# Side-chain replacements in a minibinder against Anaeromonas rubrerythrin

The starting design was a 63-residue minibinder that lay against a helical face of the target, rubrerythrin from Anaeromonas.

Target sequence: MGYTILDILDKLIQVEINIKNVYLEVAKITKFRRVNIVARILSKDKERHIEYYKEIREENSFELEEDIPFDIYDKISFLVNQFKTRIRIENFNTLDELLDYALEYEEMNKALLIDMQGRLLRKKEDNNTVAYKVLLEIIRERQKHISNIQNFIKPKNK

Starting binder sequence: DENESLTKFIGVALQIILSSDDQAARVEMAKEFLESEGIDEVPEDFDDFSDEEIKEYVVEQVQ

Folding the sequences together gives this model.
């Protein structure tokens, strides 16, 4: 019995489910119409990310069954659990507050993914594994989402 | 400023909506956004709109 990249994908899926549910609850509790609308849009975007991870899992199930050393899996599992404790429902009074929260989540998620990738790279040829390439693509998609959000958070200083 | 805030709101919504790889999903989310803004009807060919056409229509209708 060993741990695989599939187990890591399951953890990432659960993280996305948690943040999707946070955005749904934000939409439910907020008094502010624009926060409600954007939170609902963000929730649907997270549902798409969940579907993307599930498709990767299904399409690569045999290639991603390569065992991960337990000490590496244990460290990754600890980091994911620690990250999940930081995903909390908050009240937002402005759209900017919601966007700052969303950006922080995306940046922390990306940092976690990069840390995972670095821990999984044990040998030089690990860069050629399906597991490494899949994780790299997930990181790239996360960065694209971060860039999209950043376009609307930072006012121009003058 | 109310005009800058509206422009930011529309822009953020569109950026997230148009980030989907599925054209049917982009159209559906754009319709839901328009509905939330009080626009309950779209052109008959809206389902065939490109991303730029969706963006232009949403900006025009919500502003």
């Amino acid at each position: 019995m060993g741990y695989t990249i599939l187990d890591i994908l399951d953890k990432l899926i659960q993280v996305e489910i948690n943040i999707k549910n946070v955005y749904l609850e934000v939409a439910k509790i907020t008094k502010f119409r624009r926060v409600n609308i954007v939170a609902r849009i963000l929730s649907k975007d997270k549902e798409r990310h969940i579907e993307y991870y599930k498709e990767i899992r299904e399409e690569n199930s045999f290639e991603l069954e390569e065992d991960i050393p337990f000490d590496i899996y244990d460290k990754i599992s600890f980091l994911v659990n620690q990250f999940k404790t930081r995903i909390r429902i908050e009240n937002f009074n402005t759209l900017d507050e919601l966007l700052d929260y969303a950006l922080e989540y995306e940046e922390m998620n990306k940092a976690l993914l990069i840390d995972m990738q670095g821990r999984l790279l044990r040998k030089k040829e690990d860069n050629n594994t399906v597991a490494y390439k899949v994780l790299l693509e997930i990181i790239r998609e996360r960065q694209k989402h971060i860039s999209n959000i950043q376009n609307f958070i930072k006012p121009k200083n003058k | 400023d109310e005009n800058e805030s509206l422009t930011k709101f529309i822009g953020v919504a569109l950026q997230i909506i148009l980030s989907s790889d599925d054209q049917a999903a982009r159209v559906e989310m754009a319709k839901e956004f328009l509905e939330s803004e009080g626009i309950d009807e779209v052109p008959e060919d809206f389902d065939d709109f490109s991303d730029e056409e969706i963006k232009e229509y949403v900006v025009e209708q919500v502003q």

The binder's first helix set F9, V12, I16 and I17 against a largely hydrophobic surface that included target I37, V38, I41, L42, L95, L99 and F152. Its second helix added F33, along with salt bridges from E32 and E37 to target K44 and R33.

All structures and effects described here were computed from models of the interface, not measured. Each mutant was made from, and compared with, the best design up to that point, called the reference. Replacements are always in the binder.

## A13M

A13, in the first helix, only grazed target I41. The predicted effect of methionine was strongly negative. The mutant could not be placed reliably, possibly because the longer side chain had no room between the helices.

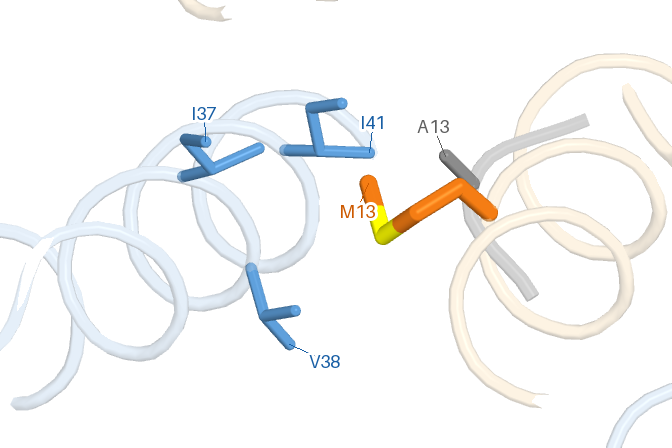
A13M near target I37, V38 and I41, with the old side chain gray, the new one orange and target residues blue, as in all close-ups. Dashes in these pictures mark polar contacts in a single prediction; some don't hold up in repeat predictions, and the text doesn't count them.

## D21Y and F33M

Loop residue D21 had no consistent partner, while F33 rested against target I37 and I41. The mutant was predicted to bind more weakly, and its position was uncertain. Losing the aromatic ring at 33 may have loosened the packing, but neither replacement was tested alone.

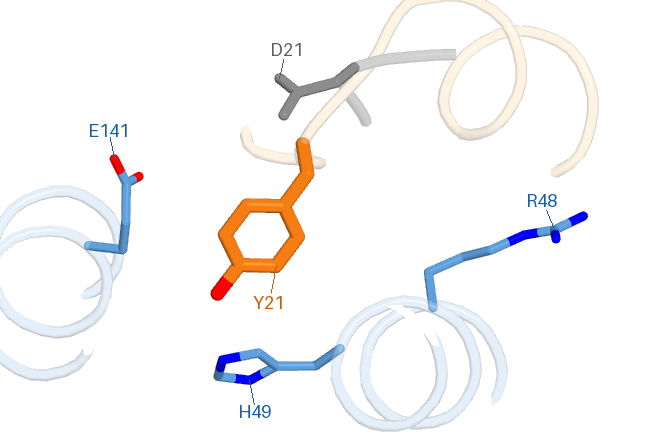
D21Y with target R48, H49 and E141.

## I16V, M29K and F33L

I16 contacted target I41, L42 and D45, M29 lay along target K44, and F33 covered I37 and I41. Replacing all three gave a large predicted loss and no dependable model. Two hydrophobic side chains shrank and a positive charge was introduced near K44, any of which could have contributed.

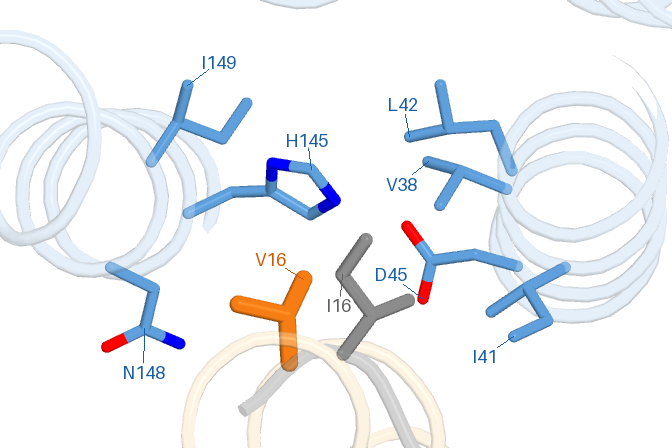
I16V laid onto the earlier design's pose, with target V38, I41, L42, D45, H145, N148 and I149.

## I16T

Here I16 alone was replaced, at its site against target I41, L42 and D45. Threonine was expected to hurt badly. No clear binding arrangement emerged, suggesting that this site needed the bulk or nonpolar character of isoleucine.

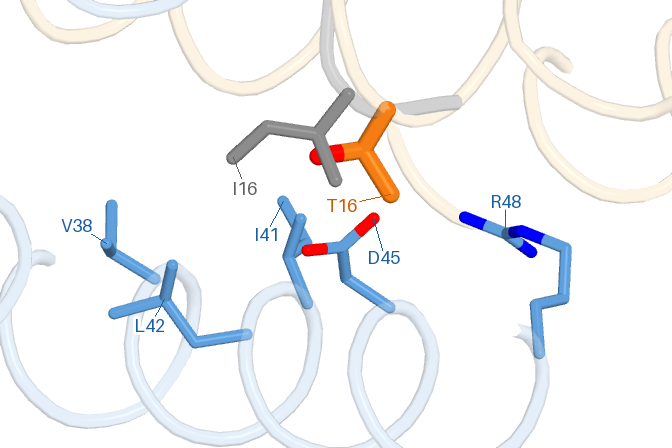
I16T with target V38, I41, L42, D45 and R48.

## Q15H and S20D

Q15 hydrogen-bonded to target N148 and lay against F152, while loop residue S20 brushed R48. Together the replacements produced a predicted loss. The complex was too uncertain to show why, although histidine may not have reproduced glutamine's contacts.

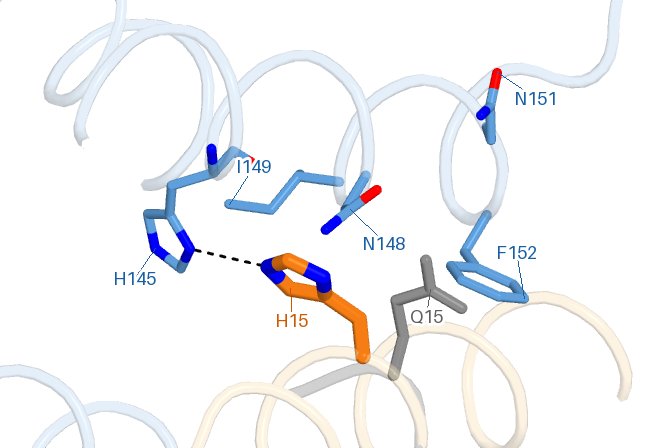
Q15H with target H145, N148, I149, N151 and F152.

## S5R

S5, early in the first helix, hydrogen-bonded to target R34. With arginine, the binder was predicted to bind much more weakly. It found no well-defined position, and repulsion between the two arginines was a plausible cause.

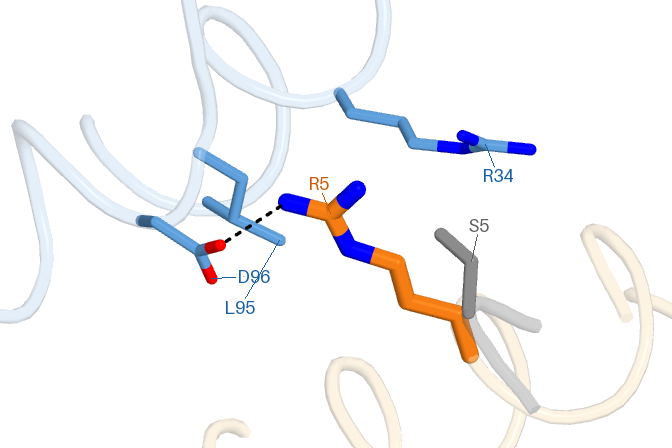
S5R with target R34, L95 and D96.

## F9I

F9 sat among target R34, I37, V38 and L95. Isoleucine brought a large predicted loss, and the model of the complex became unreliable. Hydrophobicity alone was apparently insufficient, as the smaller, branched side chain probably could not fill the ring's space.

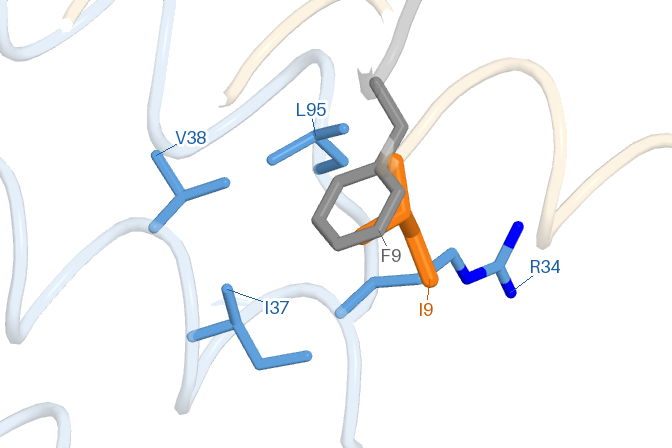
F9I with target R34, I37, V38 and L95.

## S20P

S20 lay just past the first helix, in marginal contact with target R48. The predicted effect of proline was negative. No trustworthy placement was obtained, though proline's rigid backbone may have distorted the turn.

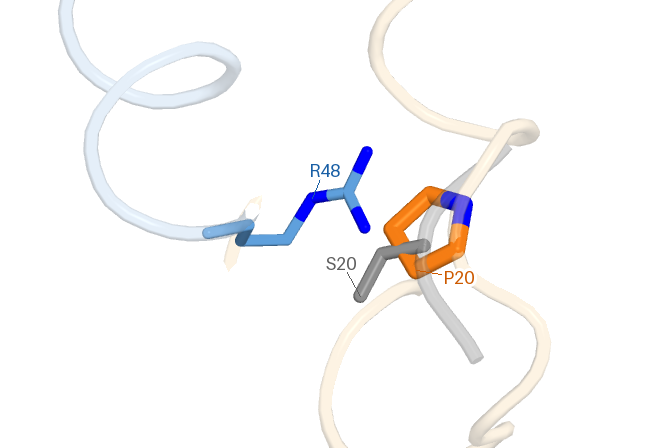
S20P with target R48.

## K8Y, V12A and S19N

K8 formed a salt bridge with target D96 and contacted F152, also hydrogen-bonding to its backbone. V12 touched target L99 and F152, and S19 only skimmed D45, R48 and N148. The mutant was predicted to bind much more tightly and became the reference.

Y8 lay against target L95, D96 and F152 and hydrogen-bonded to D96, while A12 kept only F152. N19 reached H145 and hydrogen-bonded to N148, and binder S5 lost its bond to R34. The smaller residue at 12 may have made room for the tyrosine one turn away, but individual contributions were not separated.

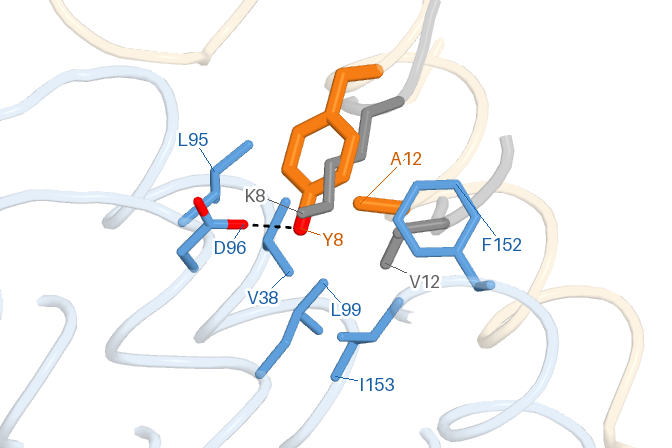
K8Y and V12A with target V38, L95, D96, L99, F152 and I153.

## S5E

In the new reference, S5 made only glancing contact with target R34. Glutamate left predicted binding essentially unchanged and was not kept. Despite its complementary charge, E5 stayed at the margin of R34 and formed no salt bridge.

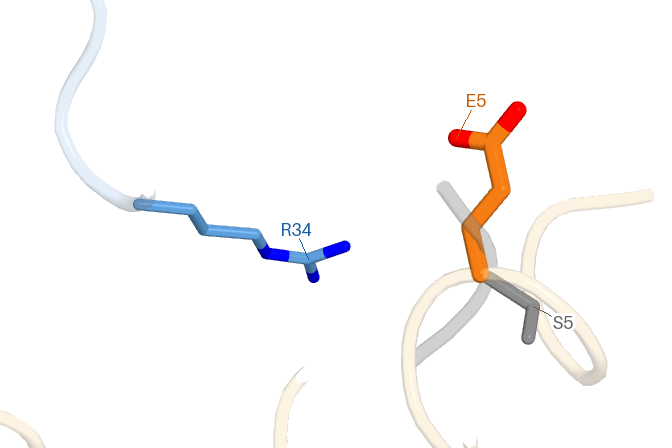
S5E with target R34.

## N3M

N3, near the binder's amino terminus, had no regular contact with the target. Methionine was expected neither to help nor to hurt, and the reference stood. M3 did reach target D96, but a nonpolar side chain probably gained little beside a carboxylate.

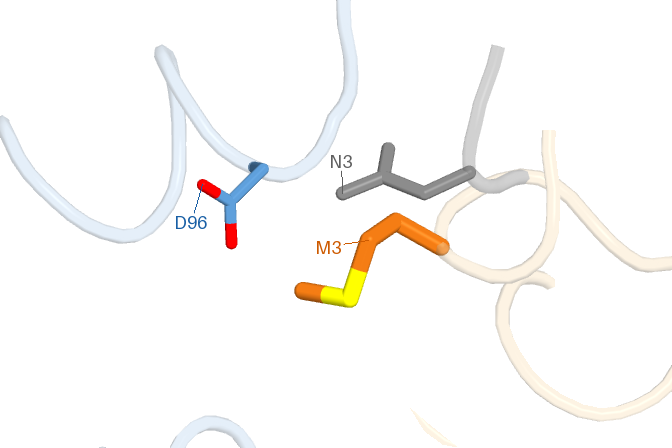
N3M with target D96.

## S5G, L6P and F9A

S5 and L6 both grazed target R34, and F9 occupied the site lined by R34, I37, V38 and L95. The predicted loss was large, with no credible pose. Removing the ring probably emptied that site, while glycine and proline may also have destabilized the helix.

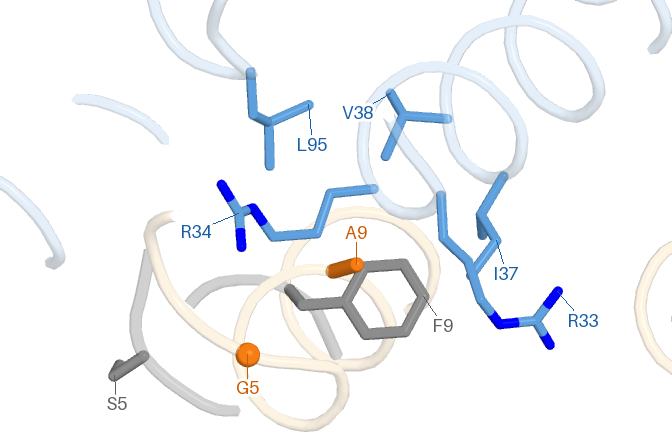
F9A and S5G with target R33, R34, I37, V38 and L95.

## Q15N and F33Y

Q15 now rested against target I149 and F152, and F33 against I37 and I41. This mutant was predicted to bind more weakly.

N15 kept F152 and hydrogen-bonded to the backbone of target N148, but no longer reached I149. Y33 retained the phenylalanine's contacts, and binder D21 gained a salt bridge to R48. The shorter reach at 15, or the added hydroxyl at a hydrophobic site, may have outweighed the new polar bonds.

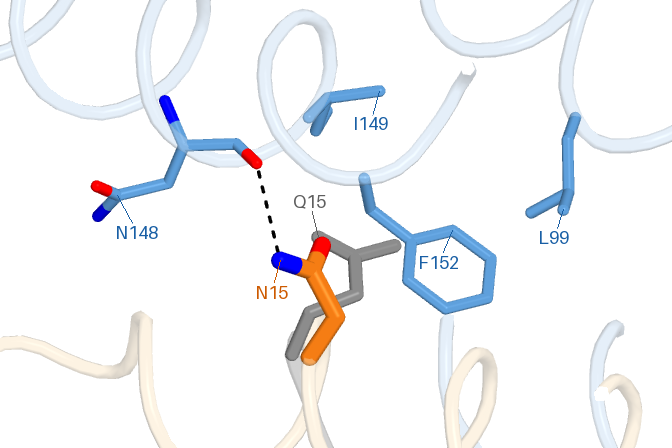
Q15N with target L99, N148, I149 and F152.

## Q15S and S20W

Q15 spanned target I149 and F152, whereas S20 lay at the edge of R48. The pair of replacements was expected to hurt.

W20 hydrogen-bonded to target D45 and spread across R48, H49, Y52, E141 and H145. However, S15 lost I149 and binder Y8 lost its packing against D96. The extensive new surface apparently did not compensate, although tryptophan was not tested alone.

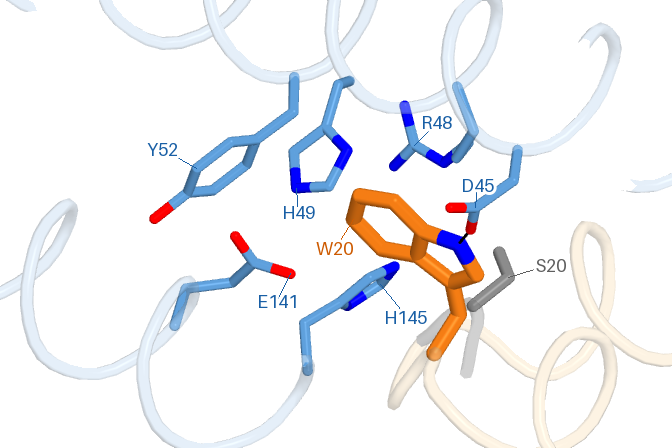
S20W with target D45, R48, H49, Y52, E141 and H145.

## G11K and N19S

G11 lightly touched target F152, while N19 contacted H145 and hydrogen-bonded to N148. The predicted effect was strongly negative.

K11 only brushed target F152 and P155. S19 hydrogen-bonded to H145 and, through the backbone, to N148, but no longer packed against H145. That loss may have mattered, though the contacts did not explain so large an effect.

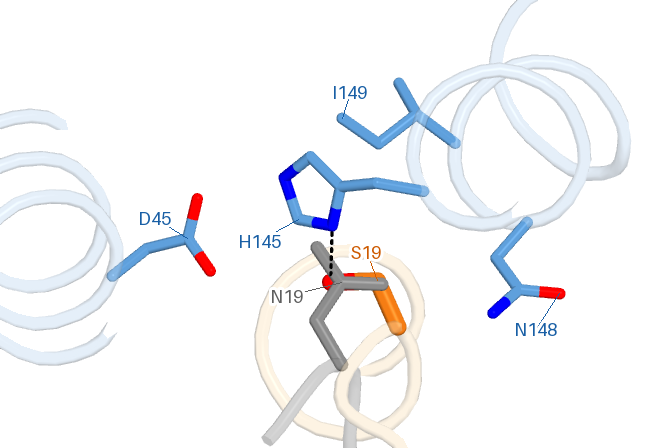
N19S with target D45, H145, N148 and I149.

## S5E and R26K

S5 lay at the fringe of target R34, and R26, in the second helix, had no steady partner on the target. The combination gave a predicted gain and became the reference.

E5 still only grazed R34, and K26 stayed out of contact. Because S5E alone had been neutral, the gain presumably involved R26K, alone or in combination. The interface contacts offered no explanation.

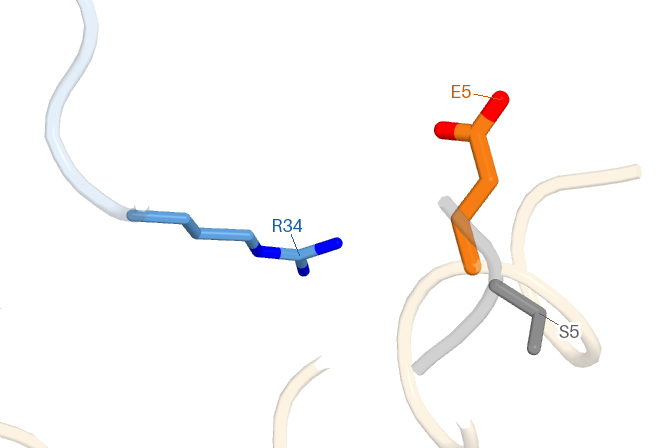
S5E with target R34.

## Q15P and N19S

Q15 lay against target I149 and F152, and N19 both packed against and hydrogen-bonded to H145 and N148. Much weaker binding was predicted for the mutant.

P15 kept only F152, and S19 exchanged its partners for a hydrogen bond to target D45. Binder Y8 and A12 both lost F152, consistent with proline disturbing the helix. N19S may also have contributed, since both mutants carrying it fared poorly.

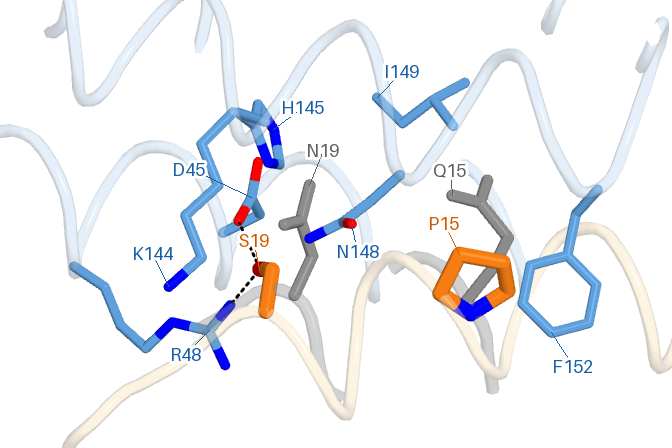
N19S and Q15P with target D45, R48, K144, H145, N148, I149 and F152.

## N19Y

N19, at the end of the first helix, engaged target H145 and N148. Tyrosine was expected to help, and the mutant became the reference.

Y19 lay among target D45, E141, K144, H145 and N148, hydrogen-bonding to D45 and H49, with a backbone hydrogen bond to K144. Binder I16 and I17 gained backbone hydrogen bonds to R48. The ring probably filled this polar recess better than asparagine, while its hydroxyl reached new partners.

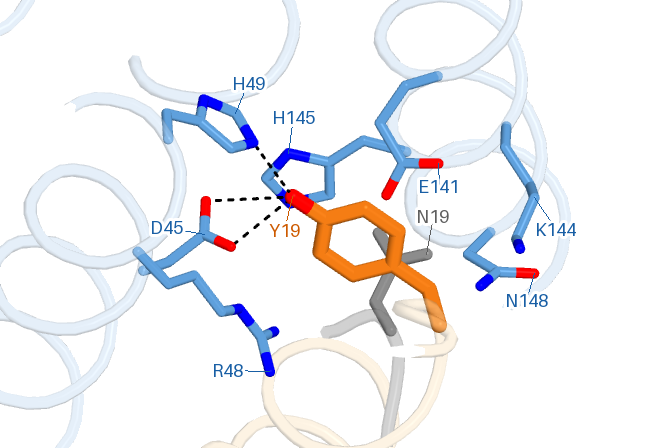
N19Y with target D45, R48, H49, E141, K144, H145 and N148.

## The resulting design

The best design carried S5E, K8Y, V12A, S19Y and R26K. It was predicted to bind much more tightly than the starting design, and its interface was modelled with confidence.

Final binder sequence: DENEELTYFIGAALQIILYSDDQAAKVEMAKEFLESEGIDEVPEDFDDFSDEEIKEYVVEQVQ

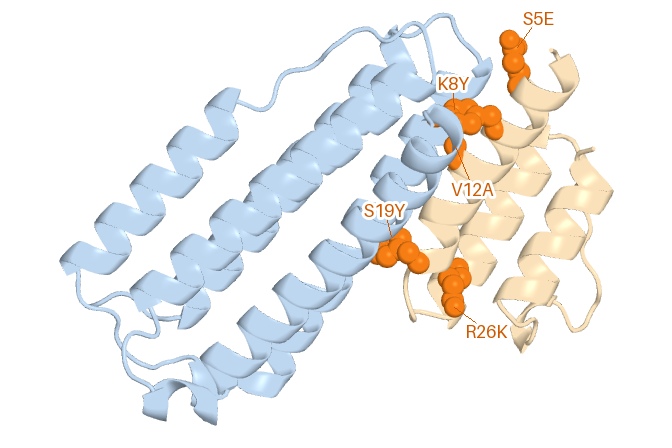
The final complex, with the target pale blue, the binder pale orange and side chains that differ from the start as orange spheres.

## What the target favors

The predictions favored a hydrophobic core with a tyrosine at each end. In the core, binder F9 supplied an aromatic ring against target V38 and L95, I16 a bulky aliphatic group against I41 and L42, and I17 and F33 further cover for I37 and I41. Y8, paired with a small residue at 12, combined packing near F152 with a hydrogen bond to D96. Y19 similarly offered a ring and a hydroxyl to the recess around D45, H49 and H145.

Glutamine was retained at 15, where it reached target I149 and F152. Every mutant altering it had weaker predicted binding, although each carried a second replacement. At the rim, binder D21, E28, E32 and E37 paired with target K144, K44 and R33.

The predictions disfavored shrinking F9 or I16, placing methionine at 13, putting arginine at 5 beside target R34, and introducing proline in or just after the first helix. Additional contacts, such as those of M3 or W20, did not necessarily bring a predicted gain.